Client: The target is a TY-Chap N-terminal domain-containing protein from Nocardia nova.

Target sequence: MDEVVALVRRTLAATTGDGDDVAVLTAGAGFVQWLGYPDAVQIEITHPALAQRKSWWRRSSPPNPLREAKIAALTDLGFTQGPVNYGREISTTELDWDQIAAIIASVLDRVLDVRDADSISIETF

Starting antibody Fv, each chain numbered sequentially: VH: EVQLVESGGGLVQPGGSLRLSCAASGFKRKIKNIHWVRQAPGKGLEWVASIDTEDGSTSYADSVKGRFTISADTSKNTAYLQMNSLRAEDTAVYYCARFYGLPAVNSVIGFGMYWGQGTLVTVSS VL: DIQMTQSPSSLSASVGDRVTITCRASQSVDDGVVAWYQQKPGKAPKLLIYSTSRLRSGVPSRFSGSRSGTDFTLTISSLQPEDFATYYCQQSDSSSTVTFGQGTKVELK

This is the structural model for those sequences.
């Protein structure tokens, strides 16, 4: 099992039962965070690269290939844009916890550019 | 089984004092973002005060500054609202709530996840 | 301080109606968000929506939230008997200071 997937799986276990119910995983300037329930998880992703900035010297922002690649990854993984964050709710009637952990690990890899588990800072509460 | 339970409400004369308690039970985690929100009879919700038990920071509504003090005892998983110099307009049901603060790029997403059932404070001659 | 002005203050509706409640922020903030709460008489408020549009787990899909400029909207697509309640918005871009709208009472017509 991928070391990042295993870390995410343990954090899900700690935040979807008796105990804590929020996790915040920080990697660089980005966050993957969730609200945990016994049978579901509500996941949100924040990264500065997902923001669209307008320059006052331009009529419109030029395409940003890195931003577009991250958005494509999130869309492929079933996330939808909110006002501030991309998010997804997953029920355990849809996917099991191992599959959910794999999705979150894929977000960490493809959106937050995580290469190893040691680069992730974790807070739960 | 996660509960917040308020206590300490009652009848008090103007100028009097009361101390409200908000006991968290069913949690294995320390309390973190605790808010007091009050509701006068027939009126809307009014935020009163908050405490972040991680750094000890507190905030107060202008209507209660200098009269009310929020505090916490993390060893007892309990928050308190000391109310001094009580006035008739302080008559309300007082709710405690555990707020979550999820990070965003330029802000925090704050919302009340768990609420107690409230304790009534009546300030009357 | 940002003020949240909720409208209407009350409305009457029938089961099956589409209900729209608006909360207007006094300032435009690019990444401003709200939470929405439902409160029934004698009960504590219950969180329905966080981050403007994300339903709390277990909230029926007939509830939705959106933003346009400084206007935040709660919509109930087909009102059910259990939805007659008072609804509050909350300015939600801080975990330390909080502002509520004044509430909207939804009553059976």
């Amino acid at each position: 099992m991928d070391e990042v997937v295993a870390l995410v799986r343990r954090t899900l276990a700690a935040t979807t039962g008796d105990g804590d119910d929020v996790a915040v995983l920080t990697a660089g300037a980005g966050f993957v965070q969730w609200l945990g329930y016994p049978d579901a998880v509500q996941i949100e992703i924040t990264h500065p690269a997902l923001a669209q900035r307008k320059s006052w010297w331009r009529r419109s922002s030029p395409p940003n290939p890195l931003r577009e690649a991250k958005i494509a990854a999130l869309t492929d993984l079933g996330f939808t844009q909110g006002p501030v964050n991309y998010g997804r709710e997953i029920s355990t009637t849809e996917l099991d916890w191992d599959q959910i952990a794999a999705i979150i690990a894929s977000v960490l890899d493809r959106v937050l550019d995580v290469r190893d588990a040691d680069s992730i800072s974790i807070e739960t509460f | 089984e996660v509960q917040l339970v308020e206590s300490g409400g009652g009848l008090v004369q103007p100028g009097g004092s009361l101390r409200l308690s908000c006991a968290a039970s069913g949690f294995k985690r320390k309390i973190k973002n605790i808010h007091w929100v009050r509701q006068a009879p027939g009126k809307g919700l009014e935020w009163v005060a908050s405490i972040d038990t991680e750094d000890g920071s507190t905030s107060y509504a202008d209507s209660v500054k200098g009269r009310f003090t929020i505090s916490a005892d993390t060893s007892k998983n309990t928050a308190y609202l000391q109310m001094n110099s009580l006035r008739a307009e302080d008559t309300a049901v007082y709710y405690c709530a555990r707020f979550y603060g999820l990070p965003a790029v330029n802000s925090v997403i704050g919302f009340g996840m768990y609420w107690g059932q409230g304790t009534l404070v009546t300030v009357s001659s | 301080d940002i003020q949240m002005t909720q409208s209407p203050s009350s409305l009457s509706a029938s089961v099956g109606d589409r209900v729209t409640i608006t909360c207007r922020a006094s300032q435009s903030v690019d990444d401003g968000v709200v939470a929405w709460y439902q409160q029934k008489p004698g009960k504590a408020p219950k969180l329905l929506i966080y981050s403007t549009s994300r339903l709390r787990s277990g909230v029926p899909s007939r509830f939705s939230g959106s933003r346009s400029g400084t206007d935040f909207t709660l919509t109930i697509s087909s009102l059910q008997p259990e939805d007659f309640a008072t609804y509050y918005c909350q300015q939600s871009d801080s975990s330390s200071t909080v502002t509520f709208g004044q509430g909207t009472k939804v009553e059976l017509k």

Consultant: Every structure and binding outcome here is a computer prediction, not a measurement.

Client: The first candidate has heavy-chain R29H/A104Y/V105T and light-chain R54I. Arg29 rests on target Asp20 and Phe125, Ala104 grazes Phe31, Val105 meets Pro48, and Arg54 hydrogen-bonds to Thr80 and Asn85. Good idea or bad?

Consultant: Bad; predicted binding drops. No reliable pose emerges, so no single swap can be blamed.

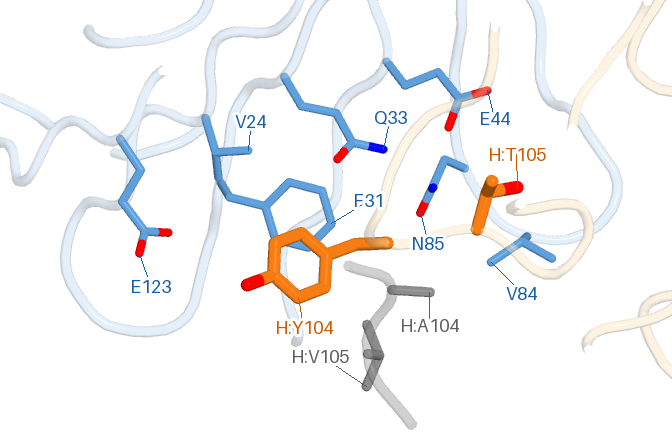
Heavy-chain A104Y/V105T near target Phe31, Gln33 and Val84, with old side chains gray, new ones orange and target residues blue. In every panel, a dashed line is a polar contact in that particular model; the text counts only contacts that most of the models share.

Client: Suppose we have heavy-chain R98I and light-chain D31F/Y50R/S57G. Arg98 and Asp31 skim the target, Tyr50 lies against its Leu35 and Gln42, and Ser57 hydrogen-bonds to Gln42 and Glu89. A poorer binder?

Consultant: Yes, as modelled. The pose is uncertain, though losing the tyrosine ring and serine hydroxyl could plausibly hurt.

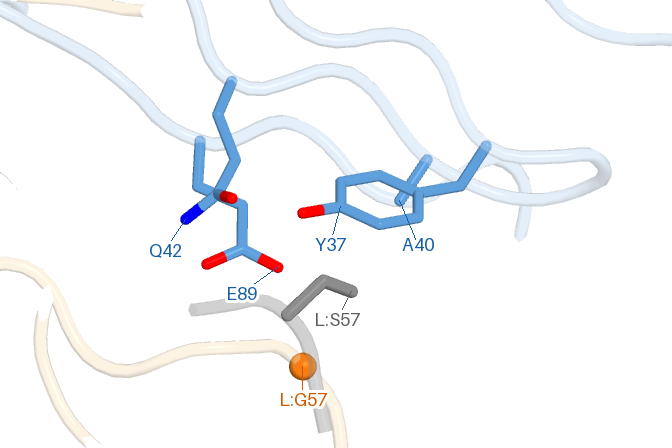
Light-chain S57G, overlaid on the earlier pose, beside target Tyr37, Gln42 and Glu89.

Client: Heavy-chain L102N and light-chain T52W replace contacts with target Gln33 and Pro83, respectively. Gain, loss or wash?

Consultant: A large predicted loss, with no dependable pose. Asparagine may be too polar there, or tryptophan too bulky.

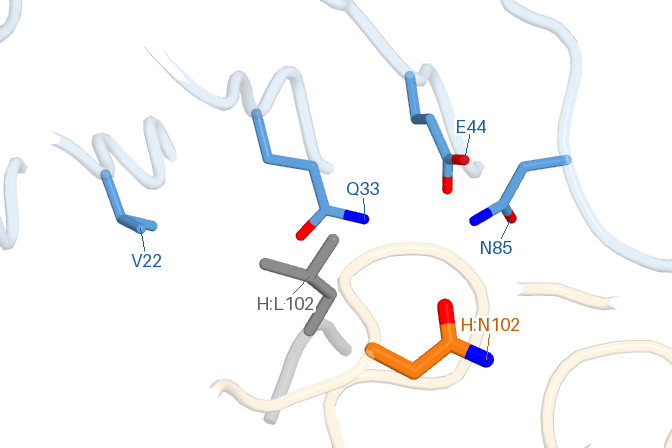
Heavy-chain L102N, overlaid on the earlier pose, near target Val22 and Gln33.

Client: Characterise heavy-chain G101Q/P103R, in CDR-H3. Gly101 brushes target Phe125; Pro103 sits on Val24 and Phe31, its backbone bonded to Gln33.

Consultant: Highly favourable in the prediction, making this the working design. Arg103 keeps those contacts, adding a backbone bond to target Asn85 and a salt bridge to Glu123. Gln101 makes little contact, so arginine, with its greasy stem and charged tip, probably contributes more, although neither swap is isolated.

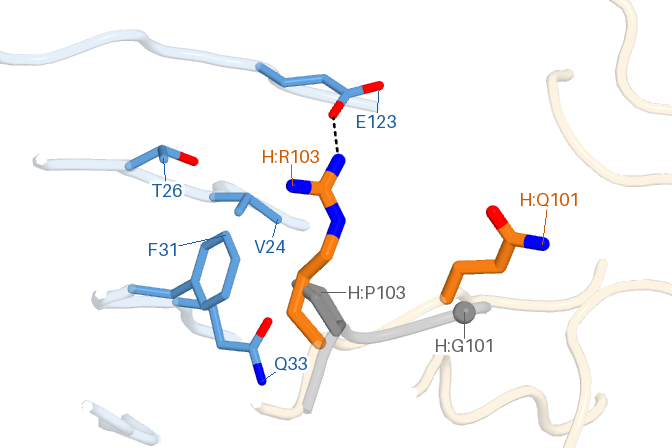
Heavy-chain G101Q/P103R with target Val24, Phe31, Gln33 and Glu123.

Client: Which way does binding move with heavy-chain Y100H/R103P/N106G and light-chain V33A? Tyr100 touches target Asp20, Val22 and Leu35, Arg103 pairs with Glu123, Asn106 has no stable partner, and Val33 meets Val84.

Consultant: Sharply downward, by prediction, without a trustworthy pose. Undoing the arginine is one likely contributor.

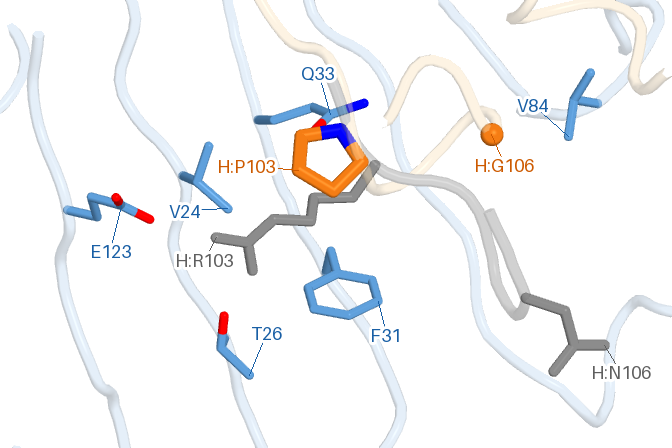
Heavy-chain R103P/N106G, overlaid on the earlier pose, near target Phe31, Val84 and Glu123.

Client: How does heavy-chain R29T/L102F/R103L with light-chain S57T compare? The arginines pair with target Asp21 and Glu123, Leu102 touches Gln33, and Ser57 touches Tyr37.

Consultant: It is expected to bind more weakly. Phe102 reaches further, to target Trp34, Leu35 and Glu44, and Thr57 bonds to Glu89. But both arginine salt bridges vanish, which probably matters more on this acidic surface.

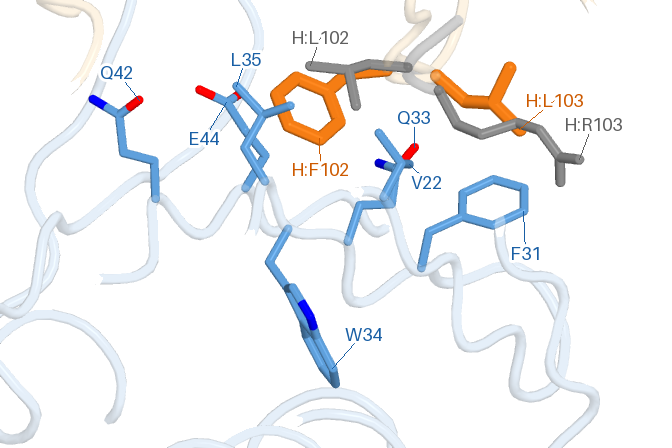
Heavy-chain L102F/R103L among target Phe31, Gln33, Trp34 and Leu35.

Client: Is heavy-chain Y100I with light-chain R54I a good idea? Tyr100 bonds to target Asp20's backbone and contacts Val22 and Leu35; Arg54 pairs with Glu44 and bonds to Thr80 and Asn85.

Consultant: Yes, predicted affinity rises, and both swaps join the working design. The pose shifts, placing Ile100 on target Val22 and Ile54 on Pro83, while heavy-chain Leu102 also reaches Val22. Better nonpolar fit may offset the lost polar bonds.

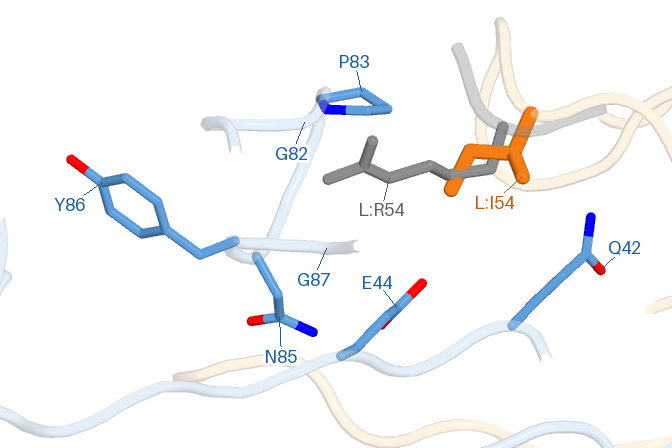
Light-chain R54I near target Gln42, Glu44, Pro83 and Asn85.

Client: Suppose we add heavy-chain V108Y and light-chain R56Y. Val108 has no lasting contact, and Arg56 leans on target Tyr37. Does binding suffer?

Consultant: Yes, the prediction worsens. Tyr108 bonds to target Glu123 and covers Phe125, while Tyr56 spans Leu35 and Tyr37. However, the binder moves, and CDR-H3 loses contacts with target Val84 and Asn85, perhaps cancelling those gains.

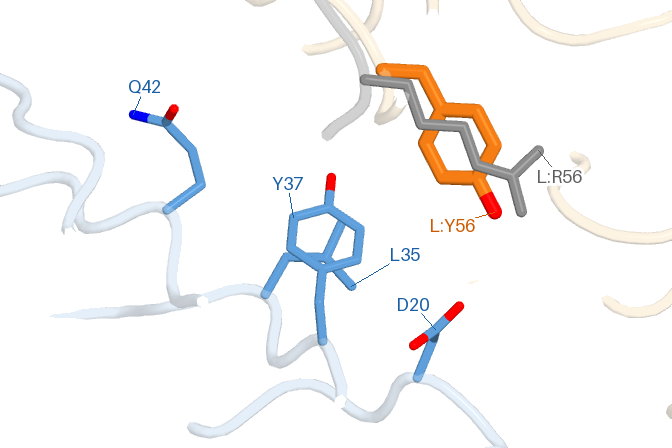
Light-chain R56Y beside target Asp20, Leu35 and Tyr37.

Client: Gain, loss or wash for heavy-chain R29F/R103K/M113G and light-chain S53D? Arg29 pairs with target Asp20, Arg103 lies on Val24 and Phe31, Met113 touches Leu35, and Ser53 grazes Pro83.

Consultant: A heavy computed loss. Lys103 bridges to target Glu123 but drops the Asn85 bond, Phe29 cannot form a salt bridge, and Gly113 leaves Leu35. Asp53 meets Pro83, bringing negative charge toward an acidic target. Any of these may contribute.

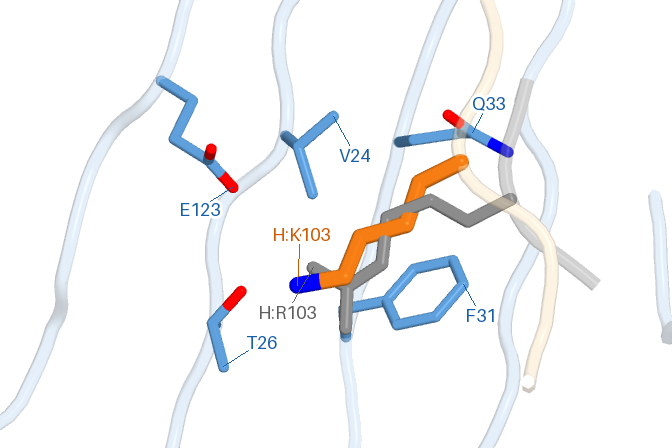
Heavy-chain R103K with target Val24, Phe31, Gln33 and Glu123.

Client: Characterise heavy-chain V108Y/M113G with light-chain V33A/R56Y. Val108 lacks a regular partner, Met113 touches target Leu35, Val33 skims Val84, and Arg56 rests on Tyr37.

Consultant: Favourable: modelled binding improves, and all four enter the working design. In a shifted pose, Tyr108 again engages target Glu123 and Phe125, while Tyr56 covers Leu35 and Tyr37 and now bonds to Asp20. The tyrosines alone fared worse, so M113G, V33A or both make the difference. Gly113 and Ala33 have almost no target contact; glycine may free room for Tyr56.

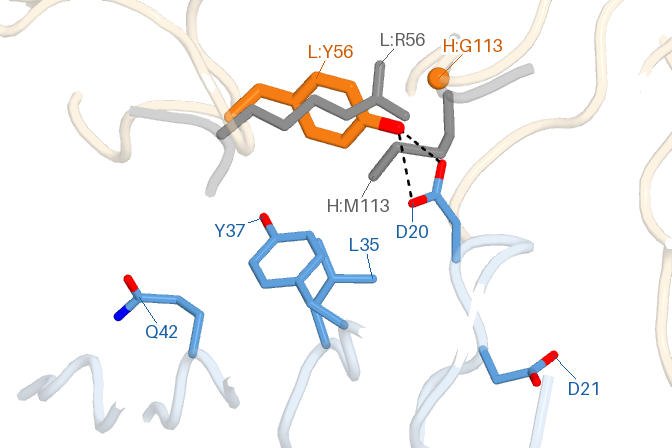
Light-chain R56Y and heavy-chain M113G near target Asp20, Leu35 and Tyr37.

Client: Where does binding go with heavy-chain K28L and light-chain T52S? Lys28 only brushes target Thr16 and Gly17, and Thr52 brushes Val84.

Consultant: Far downward, as computed. The new side chains make little or no contact, which explains little. Elsewhere, light-chain Tyr56 loses its bond to target Asp20, and heavy-chain Glu54 comes close to that aspartate, suggesting repulsion.

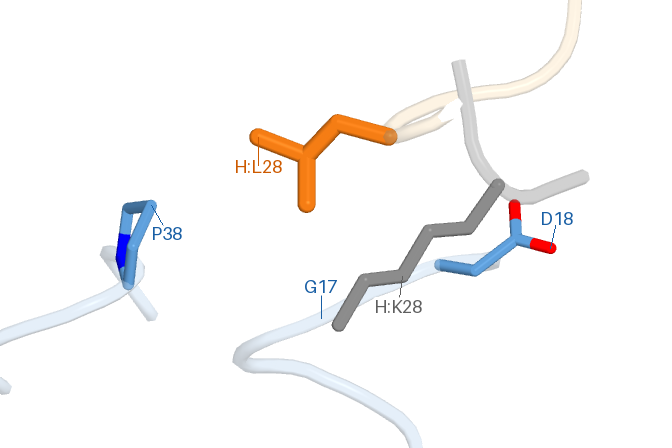
Heavy-chain K28L near target Gly17 and Asp18, with the old binder overlaid on the new pose.

Client: Compare heavy-chain G113D plus light-chain I54T with the working design. Gly113 grazes target Asp20; Ile54 sits against Gln42 and Glu44.

Consultant: Predicted binding is weaker. Thr54 gains a hydrogen bond to target Glu44, but Asp113 lands near Asp21. Like charges probably repel, and heavy-chain Arg29 loses its Asp21 salt bridge as the pose shifts.

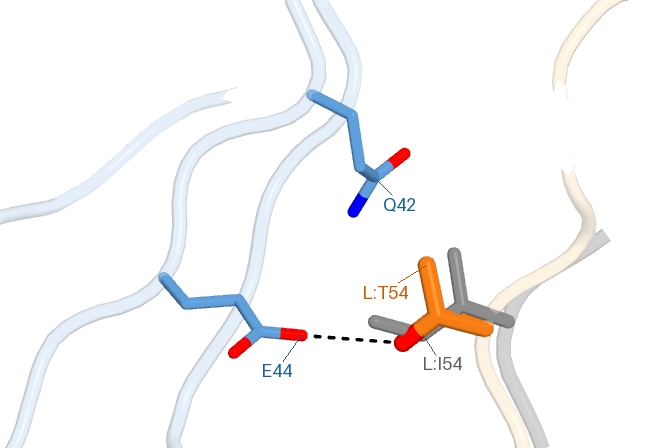
Light-chain I54T beside target Gln42 and Glu44.

Client: Heavy-chain K32W/R98Y/I100S/L102F: good idea or bad? Lys32 bonds to target Thr124's backbone, Arg98 pairs with Asp21, Ile100 touches Asp20 and Leu35, and Leu102 touches Val22 and Gln33.

Consultant: Bad; predicted binding falls steeply, and no convincing pose remains. Removing two positive charges and Ile100's packing together may be too much.

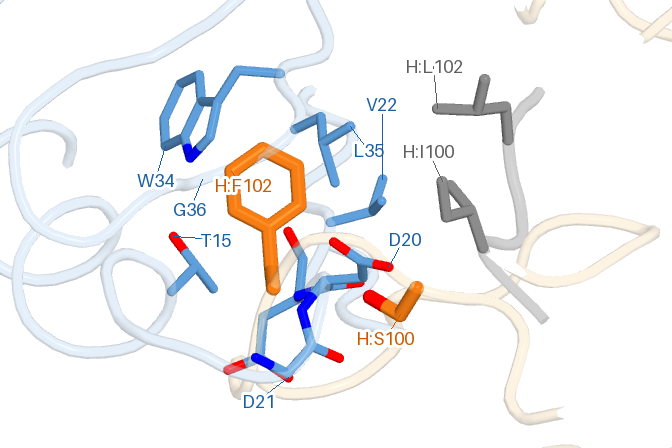
Heavy-chain I100S/L102F, overlaid on the earlier pose, near target Asp20, Val22 and Leu35.

Client: Suppose light-chain Y50Q/S57D were present. Tyr50 rests on target Leu35, and Ser57 on Tyr37, with a backbone bond. A poorer binder?

Consultant: Much poorer, by prediction, and the pose is unresolved. Losing an aromatic ring and adding an acid are both plausible causes.

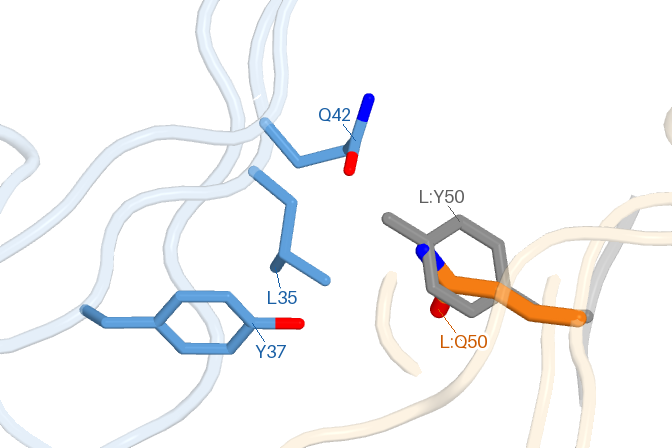
Light-chain Y50Q, overlaid on the earlier pose, near target Leu35, Tyr37 and Gln42.

Client: Which design is best overall?

Consultant: The one carrying heavy-chain Y100I/G101Q/P103R/V108Y/M113G and light-chain V33A/R54I/R56Y. It is predicted to bind far better than the start, with a confidently modelled interface.

Its sequence: VH: EVQLVESGGGLVQPGGSLRLSCAASGFKRKIKNIHWVRQAPGKGLEWVASIDTEDGSTSYADSVKGRFTISADTSKNTAYLQMNSLRAEDTAVYYCARFIQLRAVNSYIGFGGYWGQGTLVTVSS VL: DIQMTQSPSSLSASVGDRVTITCRASQSVDDGAVAWYQQKPGKAPKLLIYSTSILYSGVPSRFSGSRSGTDFTLTISSLQPEDFATYYCQQSDSSSTVTFGQGTKVELK

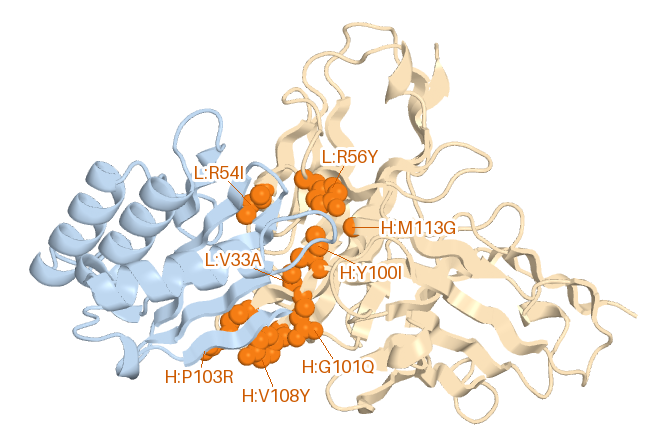
The final complex, with the target pale blue, the binder pale orange and changed side chains as orange spheres.

Client: What does this target want from a binder?

Consultant: The predictions favour positive charge by its acidic loop, with heavy-chain Arg29 and Arg98 pairing with target Asp21. Its strands suit nonpolar packing: heavy-chain Ile100 and Leu102 against Leu35 and Val22, and Arg103 lying across Val24 and Phe31 while bonding to Thr26 and Gln33.

Tyrosines supply both packing and hydrogen bonds, heavy-chain Tyr108 at target Glu123 and Phe125, and light-chain Tyr56 at Asp20, Leu35 and Tyr37. That pair helps only alongside smaller residues at heavy-chain 113, light-chain 33 or both.

The predictions also favour keeping light-chain Tyr50, Ile54 and Ser57, avoiding acids near target Asp20 and Asp21, and leaving heavy-chain Arg103 in place. Since the swaps come in groups, these single-position preferences remain inferences.